# Reading the interface between a minibinder and Csm2

The surface this binder covers is mostly helical, with aromatic and small nonpolar side chains lying among charged ones. It belongs to Csm2, a CRISPR system Cms protein from Fervidobacterium thailandense. All structures here are computed rather than measured, so every effect on binding is a prediction.

Target sequence: MVEKLDKIEKEVETVLNIGNCDPDGSGMIQVADKYASKTARNVTTTQIRKVFNQISKLAPGNSNCKYSLNMILVNFIYNSKRHSYPPGFTNFIVSLIKRTVESGKDEVRRFKDFFEAYLAYHKYHRGK

Starting binder, 75 residues: SAREERLAQLRFDIRLDKRAIQYAEDHLAKSLAASRARGGVTPAARKEQRELRKFIRETKAELRQLQRRYREVAS

Structure prediction before any mutation:
């Protein structure tokens, strides 16, 4: 349990570029590819599109970002339970959203970039 | 409006396909560079490169179709 939490926390920090740990985005892309590969069969393109549409509407720095992120979190948890998403993926996304809620506009921008990369790799992995 | 919602969905799909192509082309370039550095192409690398090329070709075709559809709806 503790070892899985440490790994997820490092992945979240990489995706959000905490402390400028991933300035060129290559770590974020690797995390996106990893989770896209693990979820290619269990998470459908339709489900991902719905979540991405909500995320695409986030405006970094807008006063309603925290509310919008919390609504995305609630909807994701509901869909994760409804469609039995892999627990590792669910735990990662929940942690990522919660950390983004407590963060600023740069982290919101990275959050949006991550989901774009994830969706792109998800499309690739479903097609191979 | 329904028309505006359809155009927004097409713009989203077009952006996604462009990004998927970009990521796959970058991935292919790295795989090719690794093969050159190794001095040869392993069977696993060859399969990966073939799959990436196929995905890029097919997604580019899809992108052209989406762009045509966008123009039709926008007219």
């Amino acid at each position: 349990m503790v070892e899985k939490l440490d790994k997820i926390e490092k992945e979240v920090e990489t995706v959000l570029n905490i402390g400028n740990c991933d300035p060129d985005g290559s770590g974020m892309i690797q995390v996106a590819d990893k989770y896209a590969s693990k979820t290619a069969r269990n998470v459908t393109t339709t489900q991902i599109r719905k979540v991405f549409n909500q995320i695409s509407k986030l405006a970094p720095g807008n006063s309603n970002c925290k509310y919008s992120l919390n609504m995305i979190l609630v909807n994701f948890i509901y869909n994760s339970k409804r469609h039995s998403y892999p627990p590792g993926f669910t735990n990662f996304i929940v942690s990522l959203i919660k950390r983004t809620v407590e963060s600023g506009k740069d982290e919101v921008r990275r959050f949006k970039d991550f989901f774009e990369a994830y969706l792109a790799y998800h499309k690739y992995h479903r097609g191979k | 409006s329904a028309r505006e919602e359809r155009l927004a969905q097409l713009r989203f799909d077009i952006r996604l396909d462009k990004r998927a192509i970009q990521y796959a082309e970058d991935h292919l370039a790295k795989s090719l560079a690794a093969s050159r550095a190794r001095g040869g192409v392993t069977p696993a690398a060859r399969k990966e490169q073939r799959e990436l090329r196929k995905f890029i070709r097919e997604t580019k075709a899809e992108l052209r179709q989406l762009q045509r559809r966008y123009r039709e709806v926008a007219s």

Binder helix 1 runs across target R49, I29 and the stretch from E116 to K123, while helix 2 meets target K123 and Y124. Each mutant is made from the running best and compared with it. Replacements always refer to the binder.

## 1. What does Q9->W/Y23->K do to the starting design?

Predicted affinity is far lower, and the mutant is discarded. On helix 1, Q9 only grazes target R49 and N53, whereas Y23 rests against target I29, A117, A120 and Y121. Lysine may suit that largely nonpolar patch poorly, but no reliable complex emerges and either replacement could be responsible.

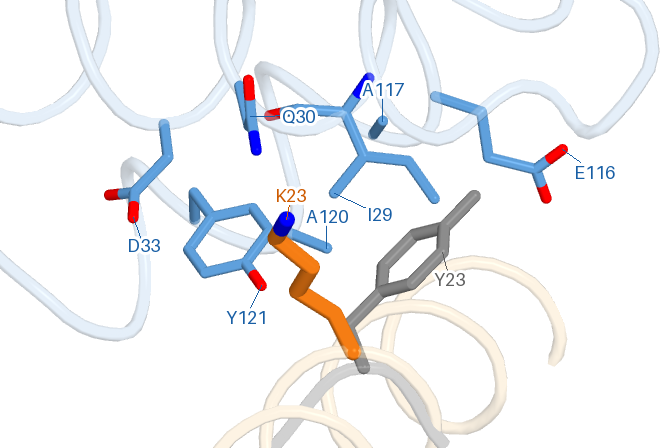
Y23->K is laid onto the earlier pose near target I29, A117 and Y121, with the old side chain gray, the new one orange and target residues blue. Each close-up shows one of several predicted models, with close polar atoms joined by dashes; the text counts only contacts that most of the models share.

## 2. How does Y23->N/H27->I fare?

This pair is predicted to impair binding severely, and the mutant's placement is uncertain. Short, polar asparagine would probably cover less of the patch beneath Y23. One turn along, H27 only brushes target D33 and Y121, but its replacement may contribute too.

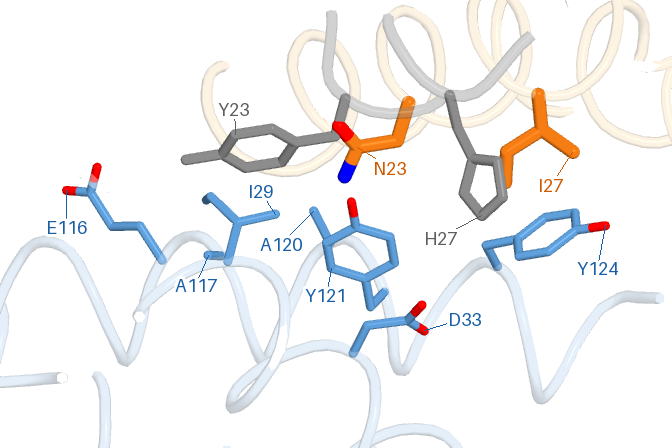
Y23->N/H27->I is shown with target I29, D33, A117 and Y121.

## 3. What follows from Q9->R/A20->L?

Predicted affinity falls steeply, leaving no trustworthy pose. Binder A20 sits directly against target A120, where leucine may be too bulky. Arginine at position 9 would also bring positive charge near target R49, so there are two plausible causes.

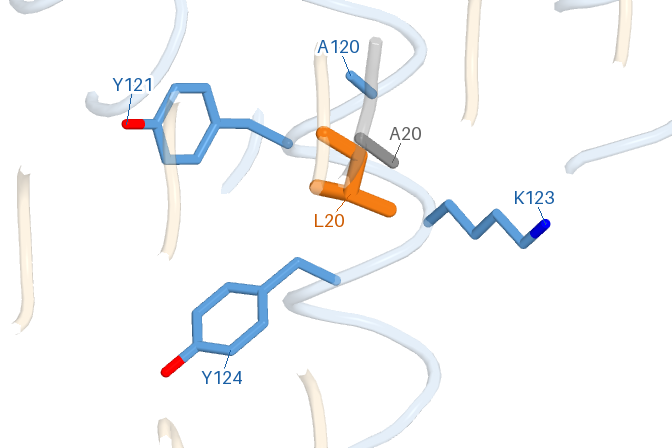
A20->L is shown with target A120, Y121, K123 and Y124.

## 4. What about R15->H/E51->D?

Predicted affinity is higher, and this mutant becomes the running best. On helix 1, a hydrogen bond from H15 to target E116 replaces arginine's salt bridge. On helix 2, E51 only skimmed target Y124 and K128, while the shorter D51 settles against Y124.

Elsewhere, binder H27 gains a hydrogen bond and packing with target Y121, while binder F12, L16 and Y23 lose contact with target L119, A120 and Y121, respectively. The benefit may come from this redistribution, and neither replacement can be credited alone.

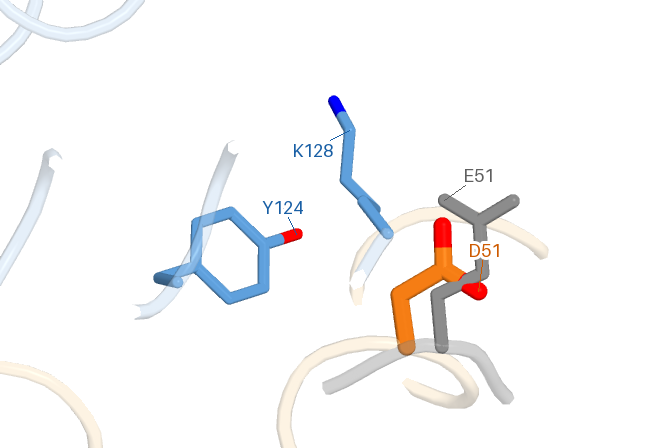
E51->D is shown beside target Y124 and K128.

## 5. What happens with F12->L?

The replacement is predicted to improve binding and is carried forward. In the running best, F12 on helix 1 leans against target R49 and F52. Leucine keeps only the F52 contact, and binder D17 loses its salt bridge to target K123. A smaller hydrophobic side chain may fit more comfortably, though the contacts alone do not explain the gain.

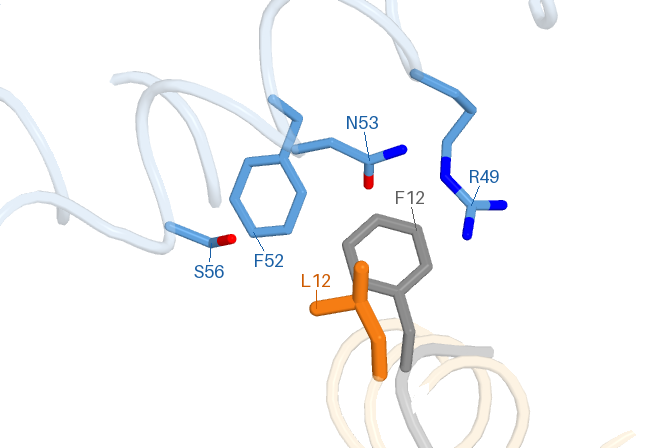
F12->L is shown with target R49, F52, N53 and S56.

## 6. Does Q9->S/T59->V make a difference?

Predicted affinity is essentially unchanged, so the running best stays. Serine, like glutamine, only skirts target R49. On helix 2, valine turns threonine's faint contact with target K123 into packing, but that brings no net benefit in this pair.

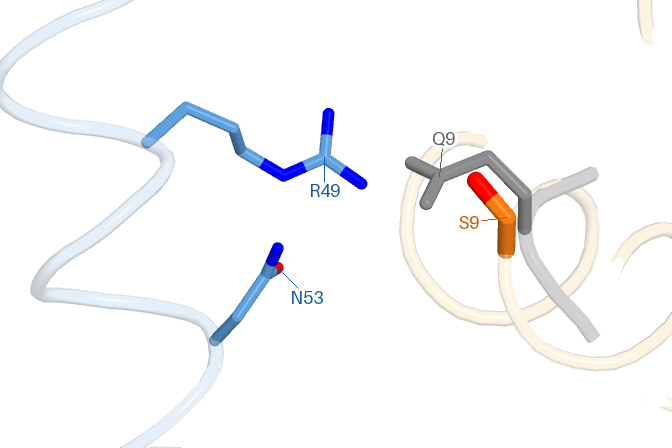
Q9->S is shown near target R49 and N53.

## 7. What is the effect of H27->Y?

On its own, this replacement is predicted to impair binding greatly. H27 both hydrogen-bonds to target Y121 and lies against it, whereas the mutant cannot be placed with confidence. Tyrosine is also aromatic and can hydrogen-bond, so histidine's smaller size and the position of its ring nitrogens probably matter.

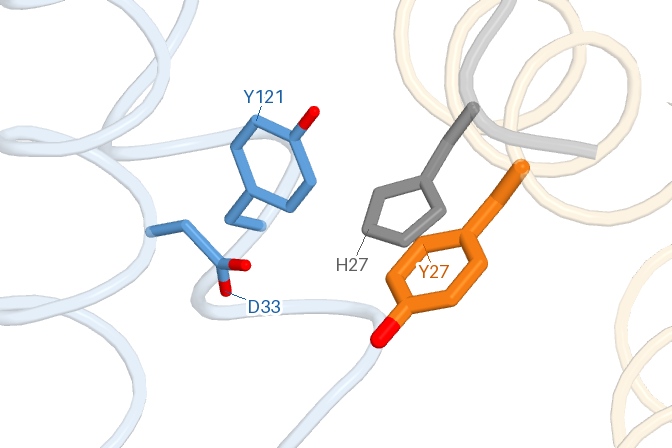
H27->Y is shown beside target D33 and Y121.

## 8. Where does Y23->L/F55->I lead?

It leads to far lower predicted affinity and an unresolved pose. Y23 covers target I29, A117 and A120, while F55 on helix 2 lies against target K123 and Y124. Both positions remain hydrophobic, so shape may be the problem, although we cannot tell at which one.

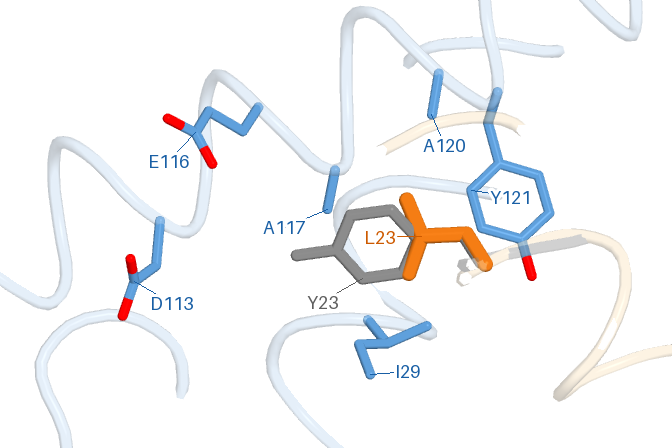
Y23->L is laid onto the earlier pose near target I29, A117 and A120.

## 9. How does the design respond to D17->Y/L52->W?

Predicted affinity drops sharply, and no dependable arrangement is found. D17 on helix 1 is now only loosely in touch with target K123, while L52 on helix 2 rests on target Y124. Two large rings may crowd the interface, and tyrosine also removes a negative charge near the lysine.

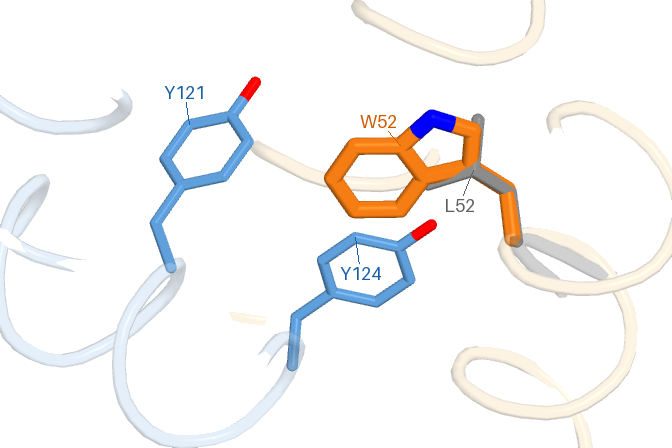
L52->W is laid onto the earlier pose beside target Y121 and Y124.

## 10. And D17->W/F55->Y?

These replacements are predicted to impair binding heavily. W17 lies against target K123, and Y55 keeps phenylalanine's contacts with target K123 and Y124 while adding a hydrogen bond to the backbone of target A120. The added contacts do not explain the loss. Removing the acid or burying a hydroxyl might cost more than they return.

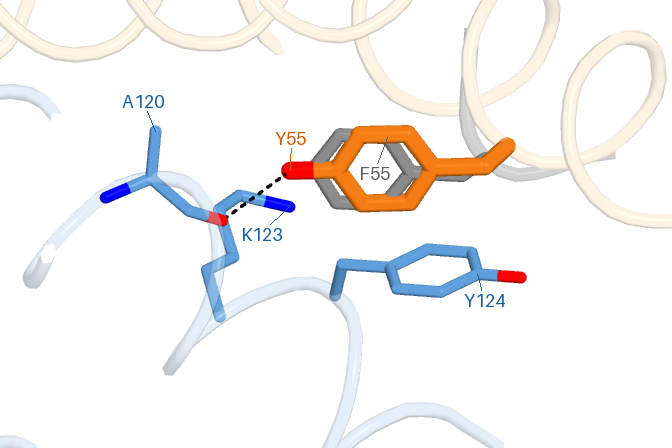
F55->Y is shown with target A120, K123 and Y124.

## 11. What comes of L12->F/Y23->K?

Predicted affinity is much lower, and the binder shifts position. F12 touches target E116 and L119 as well as F52. K23 leaves tyrosine's patch at target I29, A117 and A120, forming a salt bridge with target D33 and lying against target Y121 and Y124.

Binder D17 regains its salt bridge, but H27 loses its hydrogen bond and A20 its contact with target A120. The new charge pairs apparently cannot make up for the disturbed fit. The mutant also reverses the favorable F12->L, so lysine need not bear all the blame.

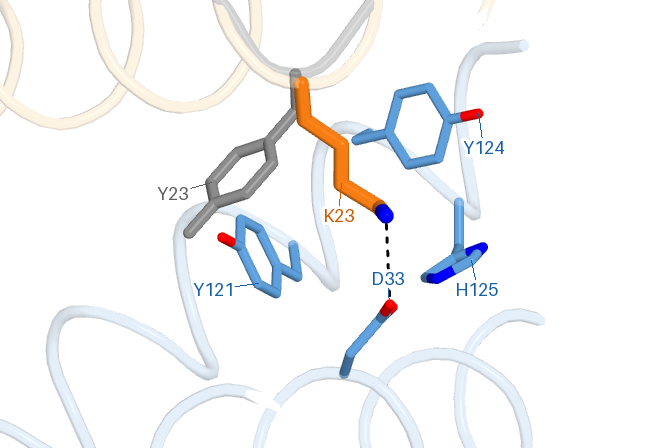
Y23->K is shown near target D33, Y121 and Y124, with the old binder laid onto the new pose.

## 12. What do we get from F55->L/E62->A?

We get a large fall in predicted affinity, with no convincing complex. Both helix 2 residues engage target K123, F55 by packing and E62 through a salt bridge. Losing the ring, which also meets target Y124, or losing the charge could account for the result.

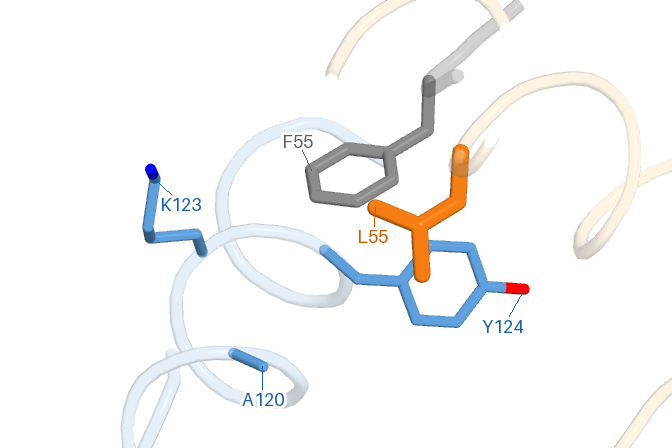
F55->L is shown with target A120, K123 and Y124.

## 13. How does D51->H compare?

Predicted affinity is lower, so aspartate stays. Histidine keeps the contact with target Y124 and adds one with target K128, and binder D17 recovers its salt bridge. The contacts do not account for the decline, though an acid may be the better neighbor for that lysine.

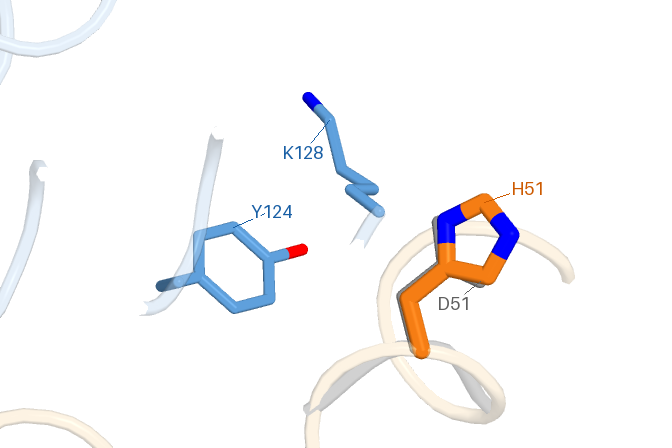
D51->H is shown beside target Y124 and K128.

## 14. What does R19->H do?

It is predicted to impair binding drastically, leaving the pose in doubt. R19 on helix 1 forms a salt bridge with target E116, and shorter, mostly neutral histidine probably cannot replace it. The same exchange was accommodated at position 15, so two residues facing one glutamate can have different needs.

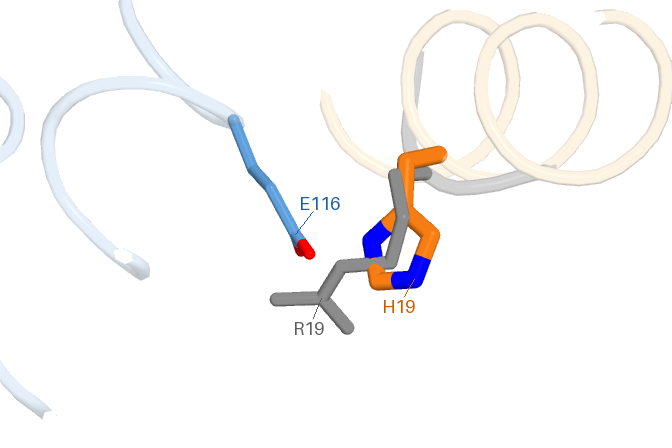
R19->H is shown beside target E116.

## 15. What is the outcome of Y23->I/S31->T?

This mutant is predicted to improve binding and takes over as the running best. I23 keeps contact with target I29 and A117 and trades A120 for Y121. Binder L12 now also reaches target S56, and D17 again pairs with target K123.

Neither serine nor threonine at position 31 contacts the target consistently, so a snug fit of branched isoleucine is the likelier explanation, though it is not tested alone. The earlier leucine came with a replacement of F55, so it offers no clean comparison.

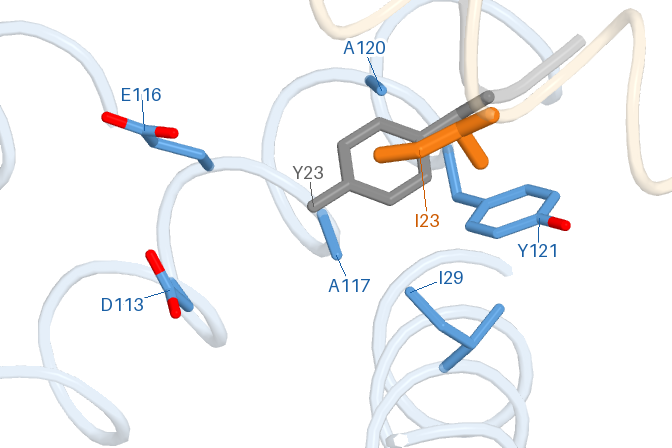
Y23->I is shown with target I29, A117, A120 and Y121.

## 16. What happens with D17->L/E62->Q?

Predicted affinity is far lower, and the mutant is set aside. D17 and E62 form salt bridges with target K123 from different helices. No credible pose results, plausibly because neutralizing both leaves the lysine without either partner.

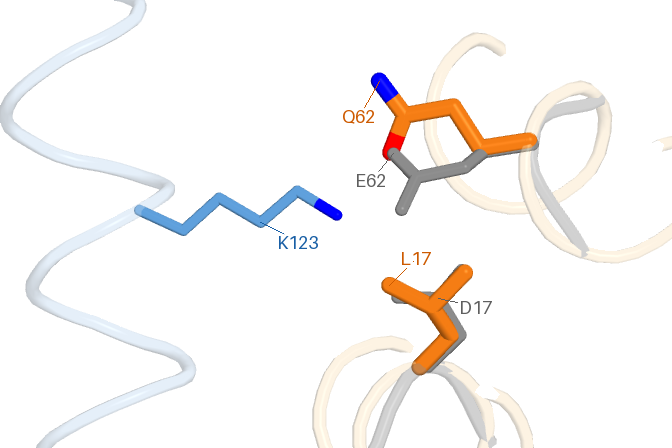
D17->L/E62->Q is laid onto the earlier pose around target K123.

## 17. How does H27->M/D51->F turn out?

The pair is predicted to impair binding strongly, and its position on the target is unclear. Methionine cannot reproduce histidine's ring and hydrogen bond at target Y121, while phenylalanine replaces a small acid beside target Y124. Both positions have already fared poorly in single replacements, so both may contribute.

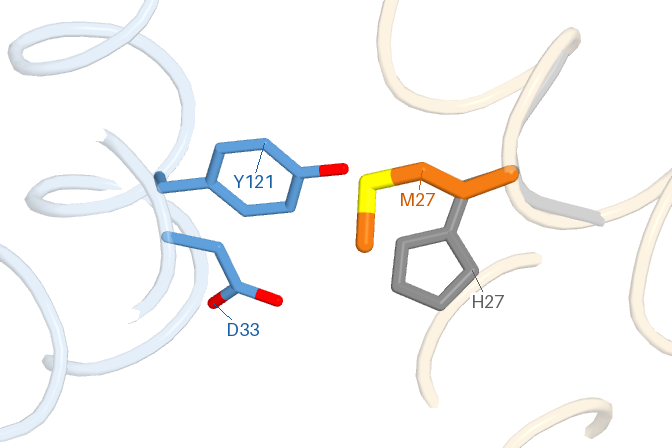
H27->M is laid onto the earlier pose near target D33 and Y121.

## What does Csm2 want from a binder?

The best design overall is mutant 15, carrying F12->L/R15->H/Y23->I/S31->T/E51->D. Its predicted affinity is far higher than that of the start, and its interface is modeled with confidence.

Final binder: SAREERLAQLRLDIHLDKRAIQIAEDHLAKTLAASRARGGVTPAARKEQRDLRKFIRETKAELRQLQRRYREVAS

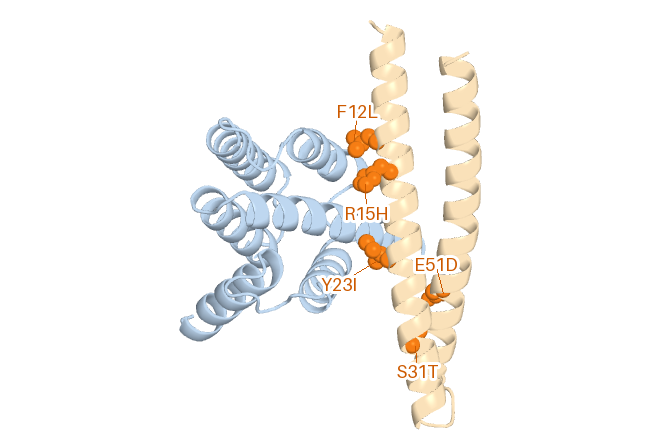
The final complex shows the target in pale blue, the binder in pale orange and the side chains that differ from the start as orange spheres.

Along helix 1, the predictions favor compact nonpolar side chains: L12 and L16 against target F52, A20 against target A120, and I23 against target I29, A117 and Y121. Binder H27 adds a hydrogen bond to that tyrosine. On helix 2, they favor keeping D51, L52 and the F55 ring around target Y124.

They also favor complementary polar partners: binder D13 for target R49, binder H15 and R19 for target E116, and binder D17 and E62 for target K123. D13 and L16 are never varied, so their roles rest on modeled contacts alone.

The clearest things to avoid, because single replacements show them, are tyrosine at binder position 27, histidine at 19 or 51, and phenylalanine in place of leucine at 12. Paired replacements also warn against lysine or asparagine at 23, extra bulk at 20 or 52, replacing F55, and removing the acids around target K123. On this surface, the predictions favor matching shape and charge over simply adding contacts.